# Point mutations in a minibinder against regulatory phage protein Cox

The target was the regulatory phage protein Cox.

Target sequence: MIKSDHTGQYPVDAVTIEKFSELIGKTDEAVRLMIKREKLPVVDFKDPNKPNSRVSETWIYLPEFNRIVQEAYFNRPAEERDAWLKWLGL

Starting binder sequence: SAESLRLFLDFNIDIYARTPRQRAKLERVKQRLLDAYAESGGKIDPDPLRGLLLFAIAYVVEND

All structures and effects reported here were predicted by computation, and none was measured.

1. The first variant combined F8→Y in binder helix 1 with R50→Y in helix 3. F8 had rested against target L23, while R50 had hydrogen-bonded to the backbone of that residue and touched target I24. The predicted outcome was a large loss of affinity. No reliable binding pose emerged, so neither mutation could be singled out, although both altered partners of the same short stretch of target. The starting design remained the running best.

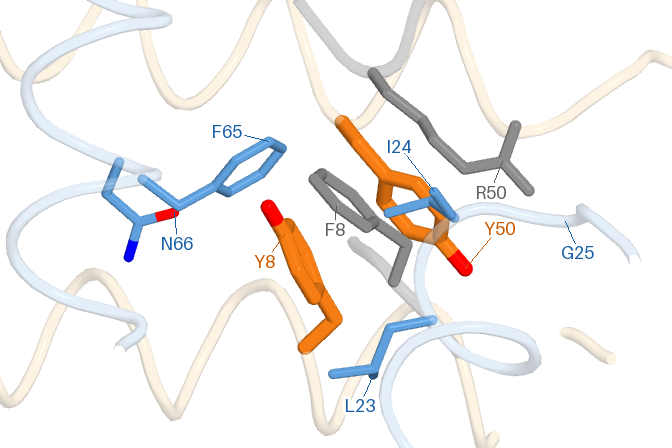
F8→Y and R50→Y near target L23, I24 and F65, with old side chains in gray, new ones in orange and target residues in blue. Each close-up shows one of several predicted models, with close polar atoms joined by dashes; the description keeps to bonds found in a majority of the models.

2. F55→I changed a helix 3 residue that had nestled among target Y73, F74, R81, W84 and L85. Predicted affinity fell far below that of the running best, and the mutation was dropped. The binder could not be placed with confidence. The smaller, branched isoleucine probably could not fill this largely aromatic pocket as a flat ring did.

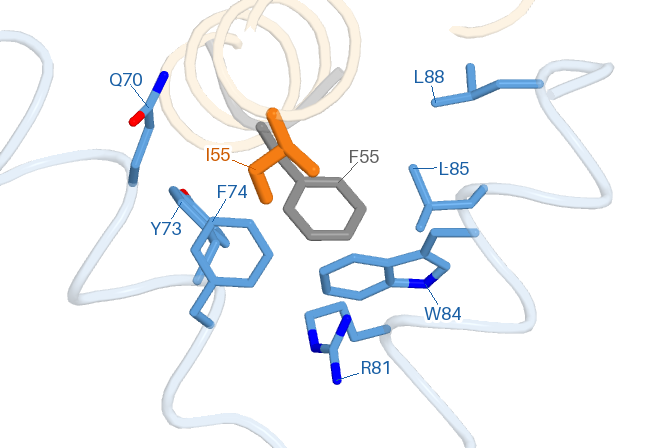
F55→I among target Y73, F74, R81, W84 and L85.

3. I15→R placed a positive charge at a helix 1 position with no steady target contact. The variant was expected to bind about on par with the running best. R15 formed a salt bridge with target D13, lay against target V12 and hydrogen-bonded to its backbone. The cost of desolvating and ordering a flexible arginine may have offset these contacts. The running best was unchanged.

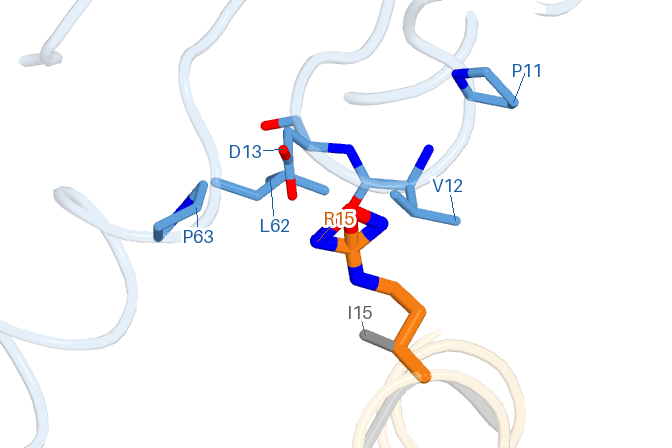
I15→R beside target V12, D13 and L62.

4. R32→K in helix 2 was paired with A58→L in helix 3. R32 had touched target W87 and L88 and hydrogen-bonded to the W87 backbone; A58 had touched target Q70 and F74. Together the mutations weakened predicted binding and were discarded. Both new side chains kept the same packing partners, but K32 lacked the hydrogen bond. That loss, crowding by the larger leucine, or both could have been responsible.

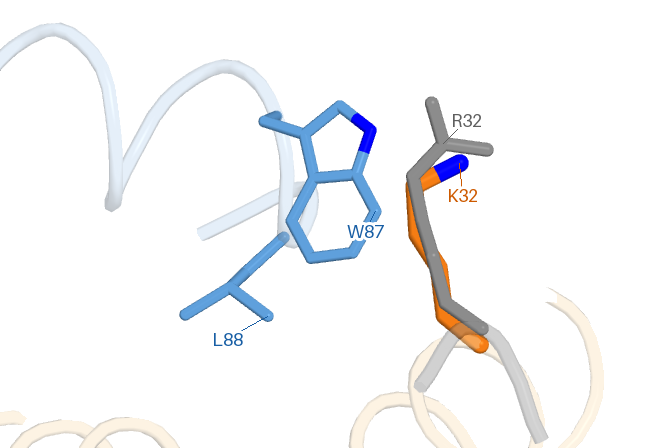
R32→K beside target W87 and L88.

5. Y16→E replaced a helix 1 tyrosine that had hydrogen-bonded to target N66. The computed outcome was a gain of affinity, and the variant became the running best. E16 only grazed target N66, so the contacts did not explain the gain. Glutamate may simply have suited the helix at this position better than a bulky ring.

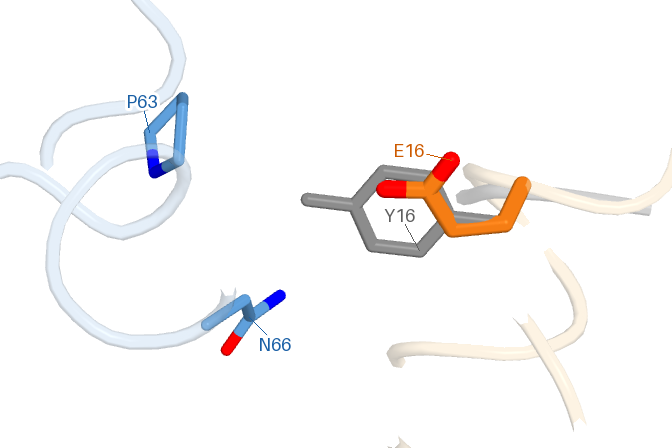
Y16→E near target P63 and N66.

6. Y59→L removed a helix 3 ring that had leaned on target L85 and L90. Modelled affinity was greatly diminished relative to the running best, and Y59 was kept. No dependable pose was obtained. Hydrophobic character alone was apparently insufficient, perhaps because spanning the two target leucines required the reach and broad face of tyrosine.

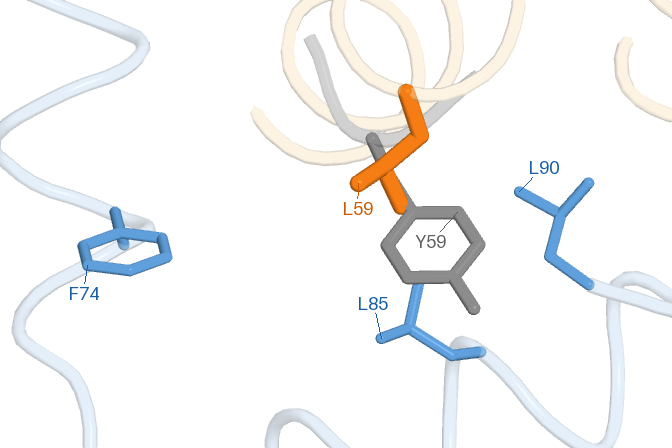
Y59→L near target F74, L85 and L90.

7. N12→Q lengthened a helix 1 amide that had hydrogen-bonded to target N66. The variant was predicted to bind more strongly than the running best and replaced it. Q12 kept the bond, and binder E16 now also bonded to target N66. Binder S4 regained a hydrogen bond to the target L23 backbone, and binder F11 regained contact with target V15. The extra methylene may have let helix 1 settle more favorably.

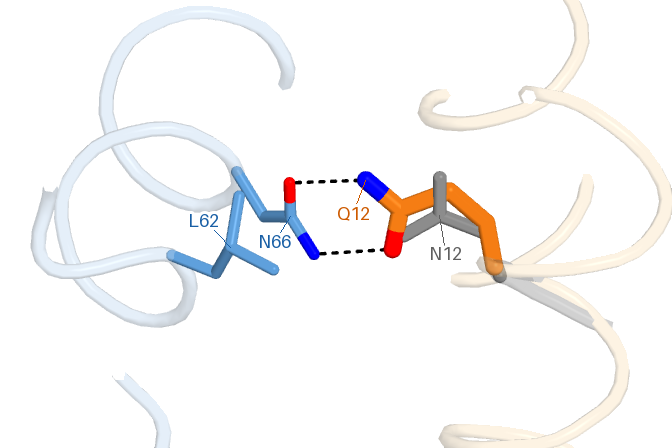
N12→Q beside target L62 and N66.

8. R32→L in helix 2 was combined with L54→Y in helix 3. R32 had bonded to the target W87 backbone and touched target L88. L54 had sat against target N66 and V69, with its backbone bonded to target Q70. The pair sharply weakened modelled binding and was not retained. The pose was uncertain. Leucine could not supply the side-chain hydrogen bond of arginine, and tyrosine may have been too large, but this variant did not separate the two effects.

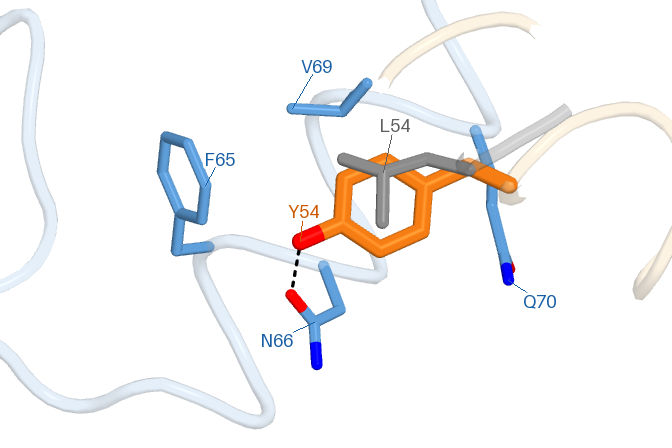
L54→Y near target F65, N66, V69 and Q70.

9. S4→K altered a serine early in helix 1 that had hydrogen-bonded to the target backbone at E22, L23 and G25. The predicted result was a loss of affinity, and serine was kept. K4 merely brushed target L23. A short hydroxyl side chain could presumably cap the end of this target helix, whereas lysine carried its polar group too far out.

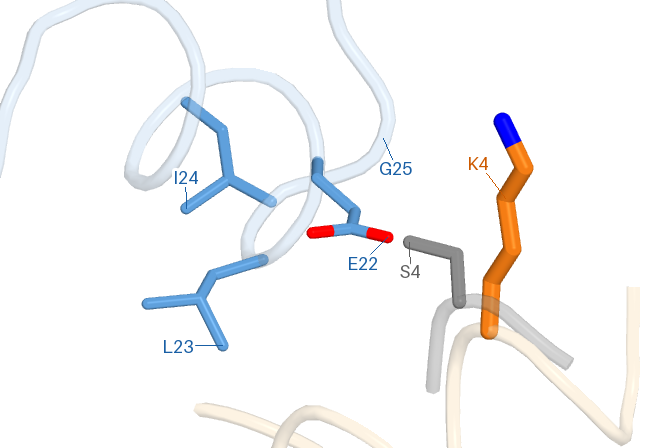
S4→K near target E22, L23 and G25.

10. L52→P and L54→M both changed helix 3, where L52 had contacted target Y73 and W84, and L54 had packed against target N66 and V69. Computed affinity dropped far below that of the running best, and neither mutation was kept. No convincing complex was found. Proline, which lacks a backbone amide hydrogen, may have distorted the helix, although a contribution from methionine could not be excluded.

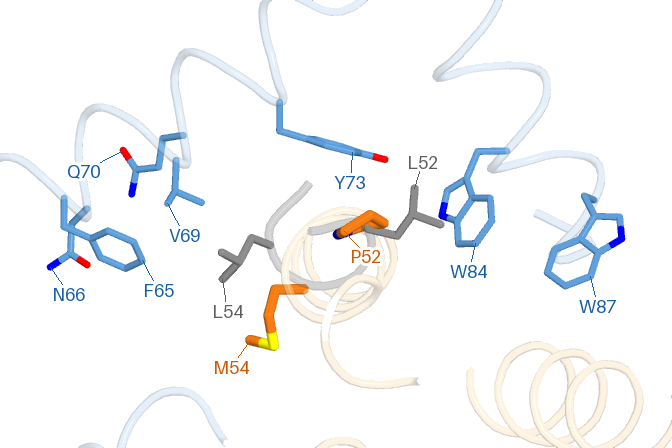
L52→P and L54→M near target N66, V69, Y73 and W84.

11. K30→A shortened a helix 2 lysine that had made no consistent contact with the target. Binding was expected to be comparable to that of the running best. A30 likewise made no steady contact, suggesting that this side chain mattered little to the interface. The mutation was not carried forward.

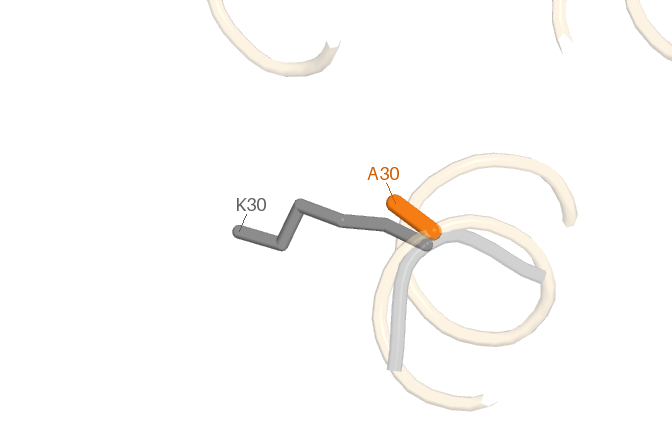
K30→A, with no target residue close enough to be drawn.

12. I15→R in helix 1 was combined with P48→H in helix 3. I15 had lightly touched target L62, and the P48 backbone had hydrogen-bonded to target Y73. The pair strengthened predicted binding, and both mutations entered the running best. R15 formed a salt bridge with target D13 and lay against target L62. H48 kept the backbone bond, added a side-chain bond to target Y73 and packed against target Y73 and W84. Binder R32 also gained a bond to the target L88 backbone. A polar ring plausibly suited these aromatic neighbors, and I15→R alone had been neutral in variant 3. That background differed, however, so the gain could not be assigned to histidine alone.

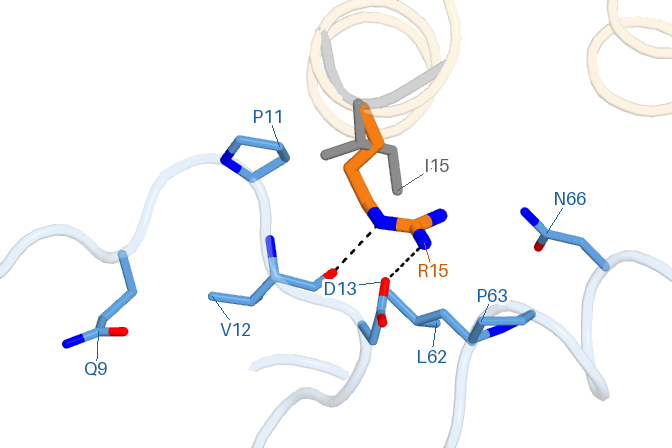
I15→R near target V12, D13, L62 and P63.

13. L7→F in helix 1 accompanied F55→V in helix 3. L7 had touched target E22, and F55 had filled the pocket formed by target Y73, F74, R81, W84 and L85. The modelled outcome was a large loss of affinity, and the variant was set aside. F7 reached target K19, E22 and L23, but V55 retained only target Y73 and F74. An underfilled pocket was the likelier cause, given variant 2, although L7→F was not tested alone.

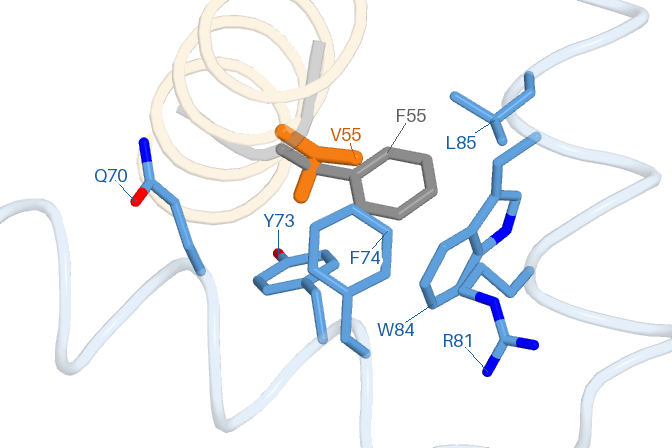
F55→V among target Y73, F74, R81, W84 and L85.

14. S4→N and F11→L were made together in helix 1. S4 by then only skimmed target E22, L23 and G25, while F11 contacted target V15, K19, L23 and L62. Predicted affinity stayed near that of the running best, which was not replaced. N4 bonded to the target E22 backbone and touched target G25, whereas L11 kept only target L23. Binder R50 gained a bond to the target I24 backbone, and binder R32 lost its bond to target L88. These changes may have balanced, or each may have mattered little.

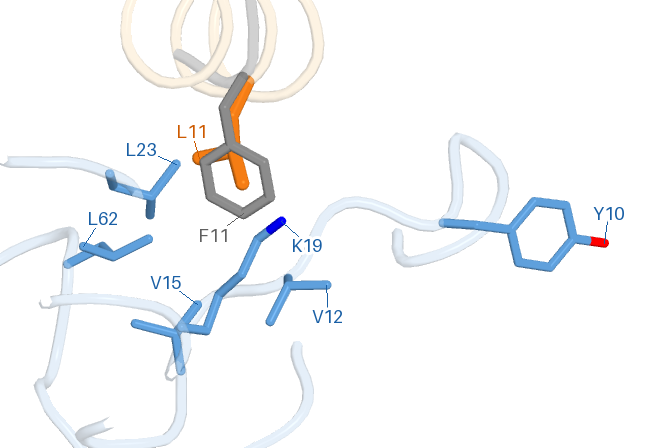
F11→L near target V15, K19, L23 and L62.

15. S4→T was paired with the reversion Q12→N, both in helix 1. S4 had been in marginal contact with target E22, L23 and G25, and Q12 had bonded to target N66. The variant was expected to bind about as well as the running best and was not adopted. T4 rested on target G25, and N12 scarcely reached target N66. Binder F8, F11 and R15 lost contact with target F65, V15 and L62, respectively. The contacts did not explain the neutral result; threonine may have compensated, or glutamine may have mattered less in this background.

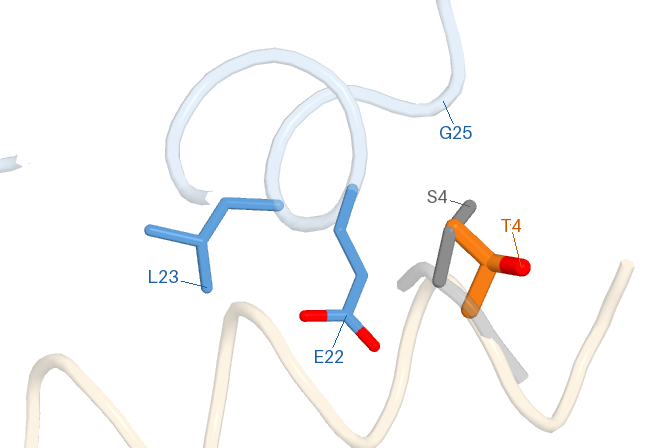
S4→T beside target E22, L23 and G25.

16. F11→L was tested alone, removing the helix 1 ring that had contacted target V15, K19, L23 and L62. The mutation left predicted binding essentially unchanged and was not kept. L11 touched only target L23, and binder F8 lost contact with target I24. The wider reach of phenylalanine thus seemed to add little, and leucine needed no compensation from S4→N.

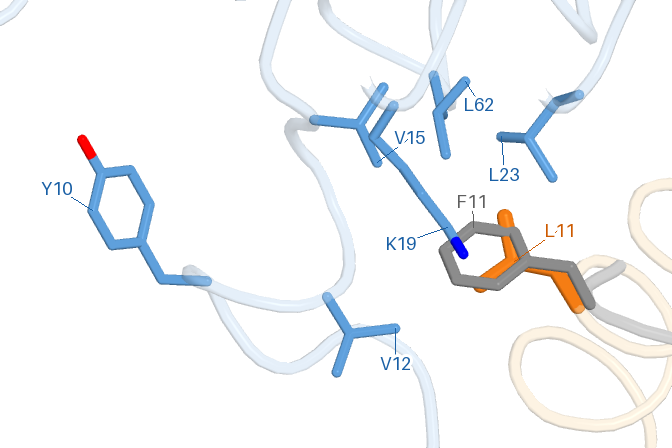
F11→L beside target V15, K19, L23 and L62.

17. L54→Y was tested alone in helix 3, where leucine had packed against target N66 and V69 and bonded through its backbone to target Q70. The predicted outcome was a large loss of affinity, and L54 stayed. The binder had no well-defined pose, possibly because the ring could not fit against the target helix. This mutation could therefore have accounted for variant 8, leaving the effect of R32→L unknown.

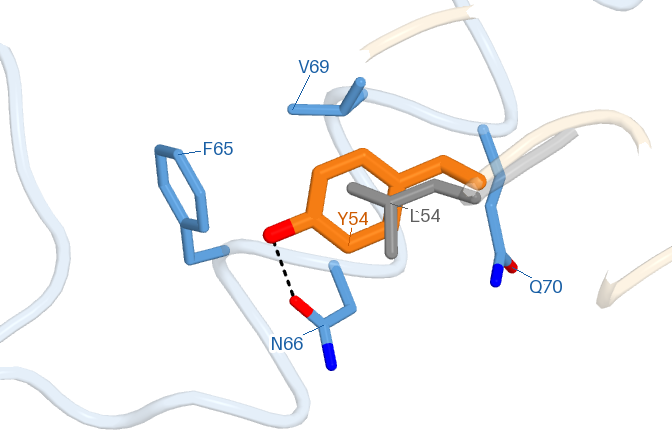
L54→Y beside target F65, N66, V69 and Q70.

The best design overall was variant 12, which carried N12→Q, I15→R, Y16→E and P48→H. It was predicted to bind far better than the starting design, and its interface was modelled with confidence.

Final binder sequence: SAESLRLFLDFQIDREARTPRQRAKLERVKQRLLDAYAESGGKIDPDHLRGLLLFAIAYVVEND

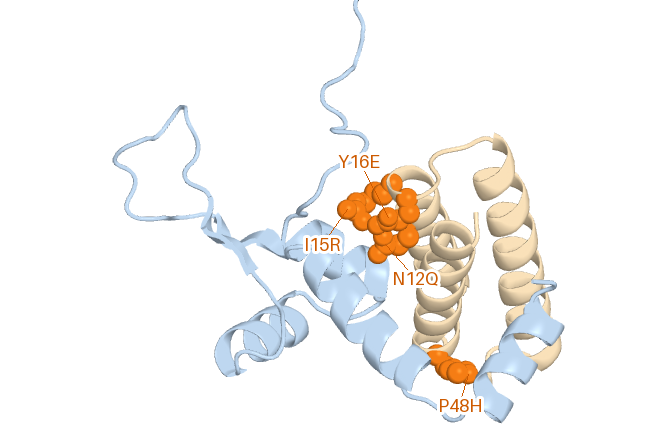
The final complex, with the target in pale blue, the binder in pale orange and side chains that differ from the start as orange spheres.

The predictions favored a binder anchored by closely fitted hydrophobic side chains on helix 3: phenylalanine at 55 in the pocket around target Y73, F74 and W84, tyrosine at 59 against target L85 and L90, and leucine at 54 against target N66 and V69. Keeping binder F8, R32, R50, L52 and A58 was supported only by paired mutations. Binder V29, L33, A36 and V60 covered target W87, L88 and L90 but were never varied.

Around this core, the predictions favored polar side chains: glutamine at 12 and glutamate at 16 near target N66 and, as a pair, arginine at 15 near target D13 with histidine at 48 against target Y73 and W84. Binder position 11 tolerated leucine and position 30 alanine, while position 4 accepted small polar residues in paired variants.

The predictions disfavored smaller aliphatic replacements for the binder rings at 55 and 59, tyrosine at 54, lysine at 4 and, less certainly, proline at 52. Added contacts alone were not a dependable sign of stronger predicted binding.